Q: What surface does the binder cover on this target, a DUF3757 domain-containing protein from Gammaproteobacteria?

A: The binder, a nanobody, covers a helical stretch near the target's N-terminus, a neighbouring loop and the C-terminal end. All structures and outcomes here are in silico predictions, not measurements.

Q: These are the starting sequences, each numbered sequentially rather than by an antibody scheme.

Target: MNLKPAALLCCLLSPSAFGGETAKDFLGDFVIGAYQLIGKSPDSGSTYQGALQIYSENHQLKIKREIGGSVIFGEAAIEDAVHGEATVLRMRFQENSIAYESTCLVQSDLDNYARISCHLYQANKGSKTPGLEALFIDHSKI

Nanobody: QVQLQESGGGLVQPGGSLRLSCAASGTSSSNNNRGWYRQAPGKERELVASISRRGSTLYAESVEGRFTISRDNVKNTLYLQMNSLKPEDTAMYYCRDYYTGSWGQGTQVTVSS

Here is the predicted structure of the unmutated complex.
Amino acid sequence: MNLKPAALLCCLLSPSAFGGETAKDFLGDFVIGAYQLIGKSPDSGSTYQGALQIYSENHQLKIKREIGGSVIFGEAAIEDAVHGEATVLRMRFQENSIAYESTCLVQSDLDNYARISCHLYQANKGSKTPGLEALFIDHSKI
Amino acid sequence: QVQLQESGGGLVQPGGSLRLSCAASGTSSSNNNRGWYRQAPGKERELVASISRRGSTLYAESVEGRFTISRDNVKNTLYLQMNSLKPEDTAMYYCRDYYTGSWGQGTQVTVSS
């Protein structure tokens, strides 16, 4: 049993061990909520609107998308991008057997909590013209 | 709409302490994500500390270990306990309600010998 890397981490984490959480844990908590969603499909550019919930289940972020009466569940995570130079929210779901991924701004300006901006694309191949999604906190669902 | 009122700023010697308060009123939920920012003359406003609705916290590296963000949801008030103050902490301090995007008017903190 080689579970003693914590001794090295304890030296590095002593200010954080008593009250703080990692930046990724904080951002995961920060983005939880109900949102109105406005989107523009990748490639086609077709516009749509609906709702998105971001929630935590068993310490994992999950999403529920409701667009035009359709409900799609997916997953989300706070991830590194640009070789660790940025932190983003990624969301992943499938629709009609096509895997989609979105990459969203969350770190550099926490005042975007009321509005989260995302690029949406097909996960396996990408998209020549990425879609856009904007999420606005849903004040009616407090 | 929410109105935010900061207080508790002032003049203090290096090594001293201050506690800032930010009282919120209006229709905003008392359990929203909130934060403290500061702006020194000639500099851009920067994040100091944030607290999520679930209670997790984030601190700027320059203040971690010295400052503590907290809140009282009954009073709908956000706090910033500032210890071991340095001249570099001199700034106008602003409270933010992330749910509405609202800012307070700010409270001045001046750390000088």

The first trial mutates the nanobody's CDR2 with Arg54→Phe. What happens?

A: The predicted effect is positive, and this becomes the incumbent, the best design so far. Arginine forms a salt bridge with target Asp29. Phenylalanine gives that up but lies against both Asp29 and Ile32, while binder Arg53 gains a hydrogen bond to the Ile32 backbone. These additions may outweigh the lost charge pair in this setting.

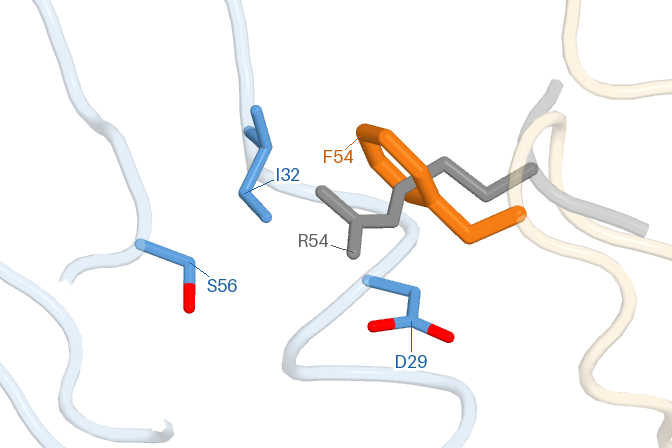
Arg54→Phe beside target Asp29 and Ile32, with the old side chain gray, the new one orange and target residues blue. Only one of the repeated predictions is pictured each time, with dashes for its possible hydrogen bonds; only those that persist from model to model count as bonds in the text.

Q: And Leu58→Met, also in CDR2?

A: Predicted binding is about the same, so the incumbent stays. Both hydrophobic side chains rest on target Ala23 and Phe26, apparently doing the same job.

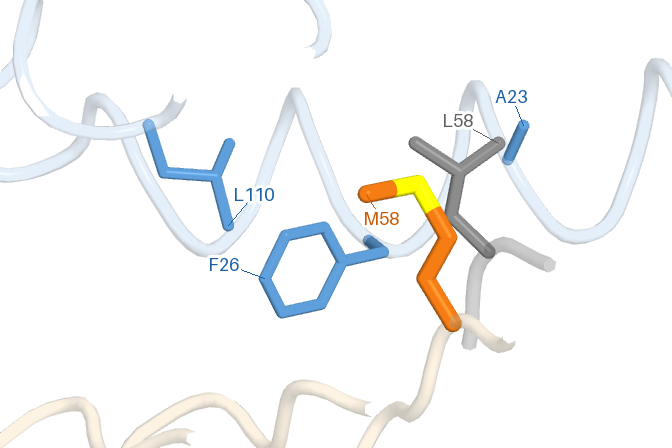
Leu58→Met near target Ala23, Phe26 and Leu110.

Q: What about Tyr98→Asn with Gly101→Gln, in CDR3?

A: The pair is strongly disfavored by the calculation and dropped, with no reliable pose emerging. Tyr98 lies against target Phe30 and Leu110, whereas Gly101 only grazes Tyr113. Replacing an aromatic ring with a small amide plausibly uncovers that hydrophobic patch, though the glutamine could contribute.

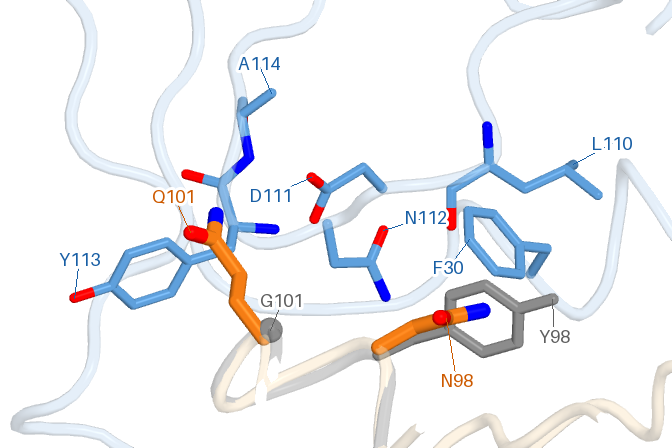
Tyr98→Asn and Gly101→Gln laid onto the incumbent's pose, near target Phe30, Leu110 and Tyr113.

Q: How do Ile51→Phe and Ser56→Asp fare in CDR2?

A: Predicted binding is far weaker, with no dependable placement, so neither is kept. Ser56 hydrogen-bonds to target Asp29, which an aspartate could repel. Ile51 hardly reaches target Phe26, but a ring there might distort the nanobody's loop.

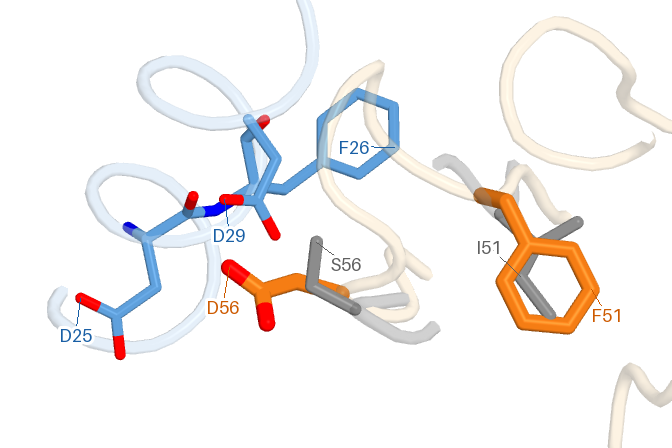
Ile51→Phe and Ser56→Asp laid onto the incumbent's pose, near target Asp25, Phe26 and Asp29.

Q: What does Leu58→Val do?

A: It is predicted to diminish binding, and leucine stays. Valine still meets target Ala23 and Phe26, but the pose shifts. It may be too short to fill the space as leucine or methionine does.

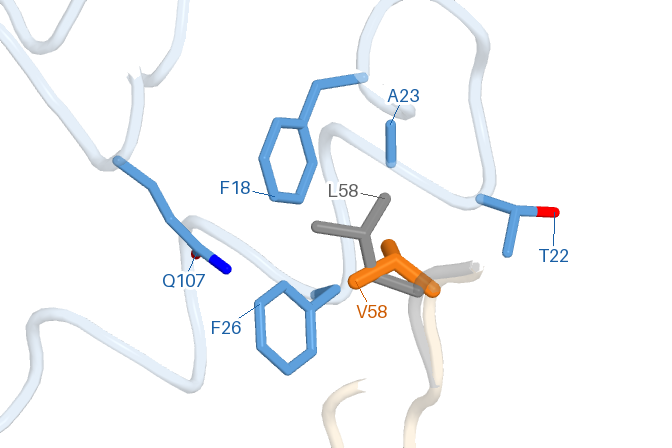
Leu58→Val near target Thr22, Ala23 and Phe26, with the incumbent laid onto the new pose.

Q: And Ile51→Leu with Gly101→Ser?

A: The prediction is essentially unchanged, and the incumbent holds. The pose moves, but both positions remain marginal: 51 still brushes target Phe26, and 101 brushes Asp111 instead of Tyr113.

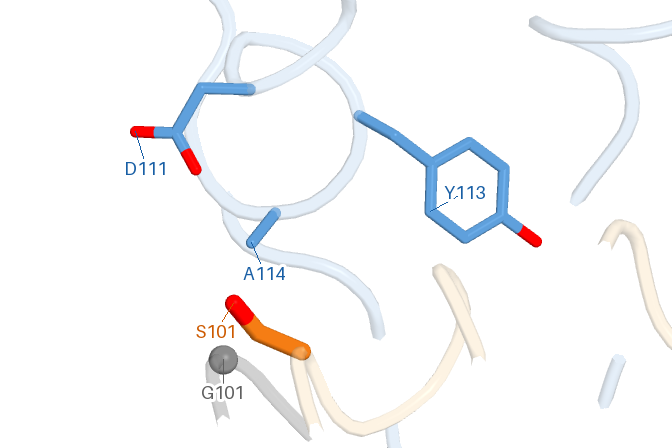
Gly101→Ser near target Asp111, Tyr113 and Ala114.

Q: What comes of Asn33→Arg in CDR1 with Thr100→Tyr in CDR3?

A: This variant is much less likely to bind, by the model, and is discarded without a settled pose. Asn33 sits against target Phe30 and hydrogen-bonds to its backbone, a close fit that a long arginine may spoil. Thr100 only skims target Tyr113 and His139. This trial alone cannot separate the mutations.

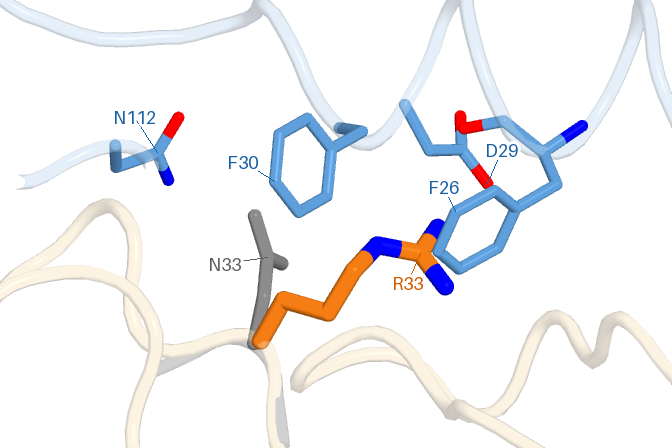
Asn33→Arg laid onto the incumbent's pose, near target Phe26, Asp29 and Phe30.

Q: And Ser52→Thr in CDR2 with Thr100→Tyr?

A: Together they are predicted to boost binding, and both enter the incumbent. Ser52 touches target Phe26 and Asp29, hydrogen-bonding to the latter. Threonine loses that bond here but also reaches Phe30, perhaps through its extra methyl group. Tyr100 scarcely touches target His139, while binder Tyr99 gains a backbone hydrogen bond to that histidine. Neither mutation earns sole credit, but tolerance of Tyr100 points to Arg33 as the previous trial's problem.

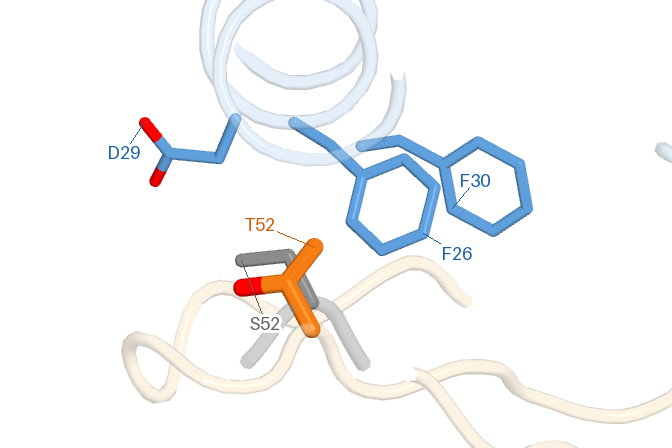
Ser52→Thr beside target Phe26, Asp29 and Phe30.

Q: What about Asn33→Val with Phe54→Ile?

A: The predicted effect is strongly negative, with no trustworthy pose, and the incumbent remains. Valine's side chain cannot make asparagine's hydrogen bond to the target Phe30 backbone, and isoleucine may cover target Asp29 and Ile32 less well than the ring. Either could be responsible.

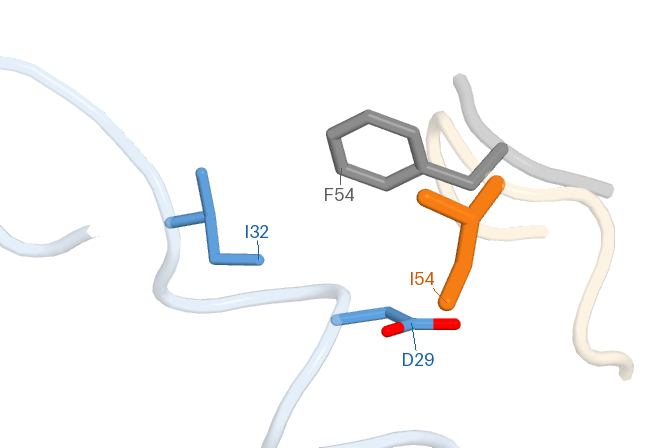
Phe54→Ile laid onto the incumbent's pose, near target Asp29 and Ile32.

Q: And Leu58→Asp?

A: Predicted binding is much weaker, and the variant, lacking a credible pose, is set aside. A short, charged side chain replaces leucine against target Ala23 and Phe26, where shedding its water would probably be costly.

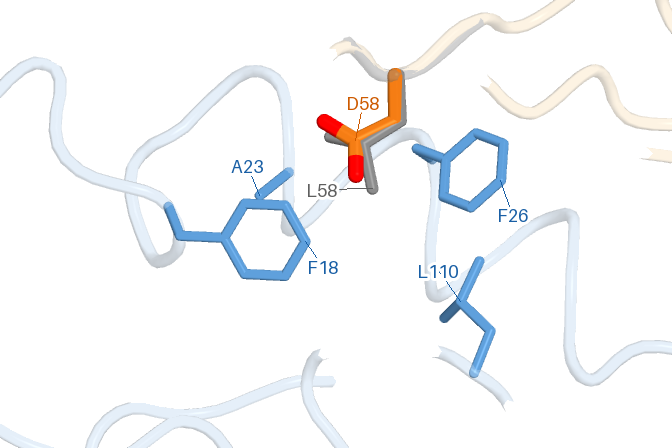
Leu58→Asp laid onto the incumbent's pose, near target Ala23, Phe26 and Leu110.

Q: How does Arg96→Glu with Tyr100→Val turn out in CDR3?

A: The calculation disfavors it, so both are left behind. Arg96 forms a salt bridge with target Asp111; glutamate hardly touches that residue, and the pose shifts. Position 100 stays peripheral, with valine skimming target Tyr113 and His139, so charge reversal seems the likelier cause.

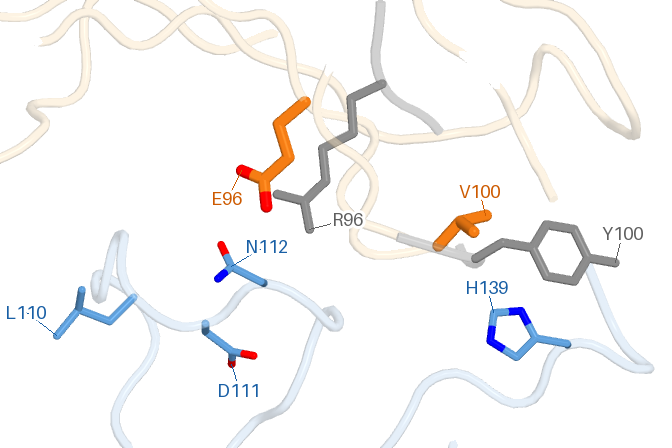
Arg96→Glu and Tyr100→Val near target Asp111, Asn112 and His139.

Q: And Ile51→Trp with Ser56→Asn?

A: They are predicted to diminish binding sharply, leaving no convincing pose, and neither is adopted. Ser56 touches target Phe26 and hydrogen-bonds to Asp29, where asparagine may fit poorly. Alternatively, since marginal position 51 accepts leucine but features in two losses with aromatic rings, bulk there may disturb CDR2.

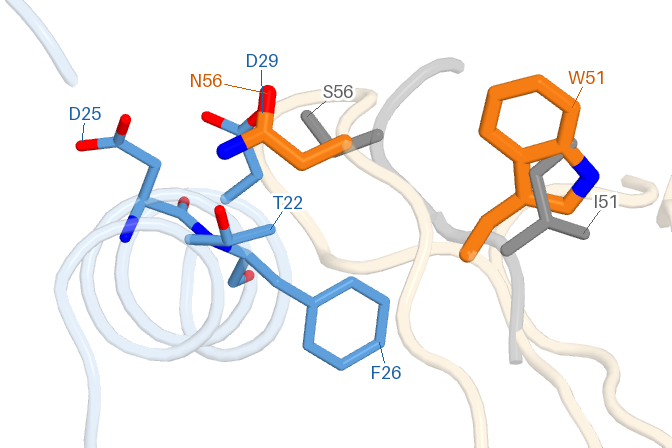
Ile51→Trp and Ser56→Asn laid onto the incumbent's pose, near target Asp25, Phe26 and Asp29.

Q: What about Arg53→Trp with Leu58→Met?

A: By the model, this design is far less likely to bind; it finds no consistent pose and is dropped. Methionine alone earlier matched leucine on target Ala23 and Phe26, so suspicion falls on tryptophan. Arg53 only grazes target Ile32 and Gly33, however, so its contacts do not explain the loss.

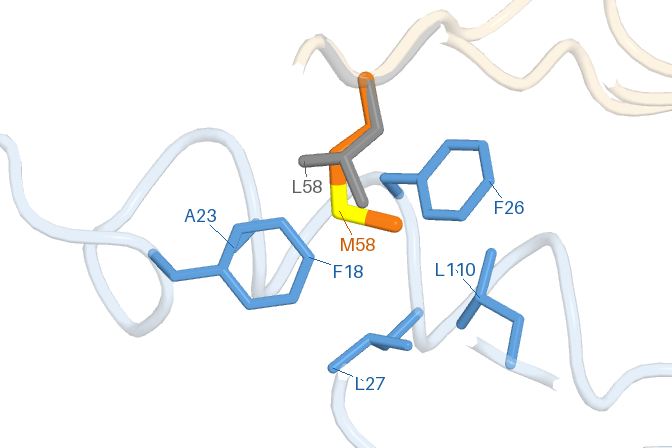
Leu58→Met laid onto the incumbent's pose, near target Ala23, Phe26 and Leu27.

Q: And Ser50→Phe with Arg53→Trp?

A: This combination is heavily disfavored by the calculation, with no clear pose, and the incumbent stands. Ser50 already touches target Phe26, so a ring may crowd it. With Trp53 again present, that remains uncertain.

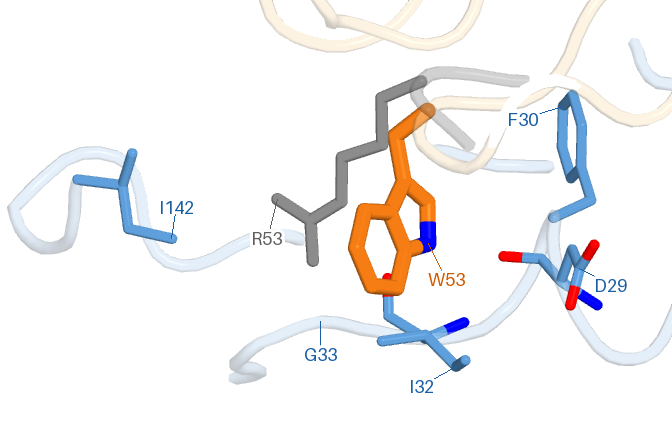
Arg53→Trp laid onto the incumbent's pose, near target Phe30, Ile32 and Gly33.

Q: What happens with Ser29→Phe in CDR1 and Phe54→Arg?

A: Predicted binding is stronger, and both are carried forward. Binder Ser29 has no steady contact, whereas phenylalanine lies against target His139. The restored Arg54 keeps the ring's contacts with target Asp29 and Ile32, hydrogen-bonds to both backbones and regains the Asp29 salt bridge.

The pose shifts: binder Asn32 now hydrogen-bonds to target His139, and Asn33 reaches target Tyr113. Meanwhile, CDR3 loses its Asp111 salt bridge, Leu110 contact and backbone hydrogen bond to His139. Neither mutation is isolated here, but the best residue at 54 appears to depend on its surroundings.

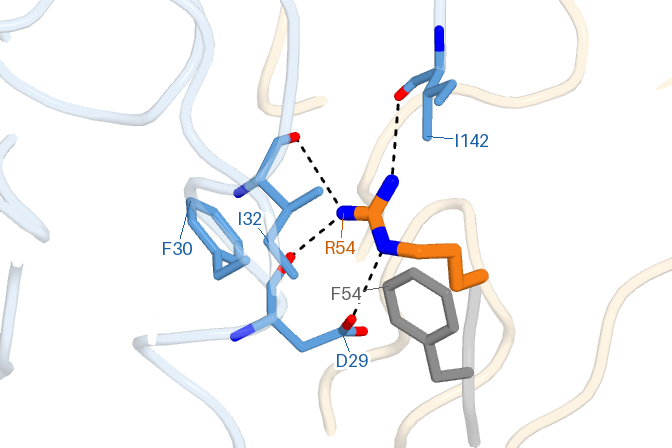
Phe54→Arg beside target Asp29, Phe30 and Ile32.

Q: Which design is best overall?

A: That one, with a confidently modelled interface and far stronger predicted binding than the start. Its net mutations are Ser29→Phe, Ser52→Thr and Thr100→Tyr.

Final nanobody: QVQLQESGGGLVQPGGSLRLSCAASGTSFSNNNRGWYRQAPGKERELVASITRRGSTLYAESVEGRFTISRDNVKNTLYLQMNSLKPEDTAMYYCRDYYYGSWGQGTQVTVSS

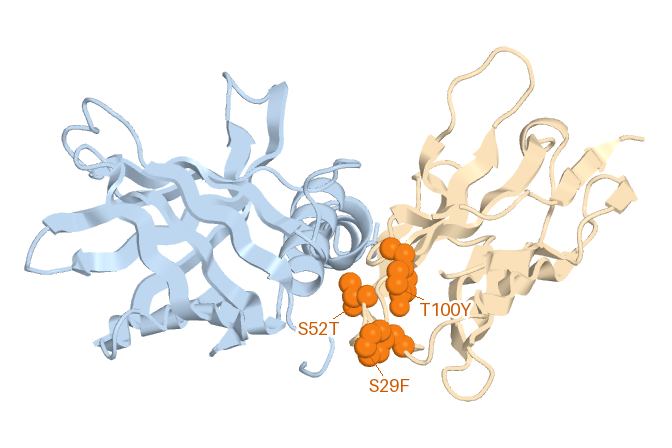
The final complex, with the target pale blue, the binder pale orange and side chains that differ from the start as orange spheres.

Q: What does this target want from a binder?

A: The predictions favor a long hydrophobic residue, leucine or methionine, at binder position 58 against target Ala23 and Phe26. Small hydroxyl side chains at 50, 52 and 56 line the target's Phe26–Asp29 stretch. Binder Asn33 and Tyr98 hold target Phe30 and Tyr113, while binder Phe29, Asn32 and Tyr99 gather around target His139. Positive charges meet the target's acids: Arg54 pairs with Asp29, and Arg96, in the final pose, with Asp109.

The predictions disfavor short or charged residues at binder position 58. With less certainty, because these mutations come in pairs, they also disfavor acids at 56 or 96, aromatic bulk at 50, 51 or 53, and replacing Asn33 or Tyr98.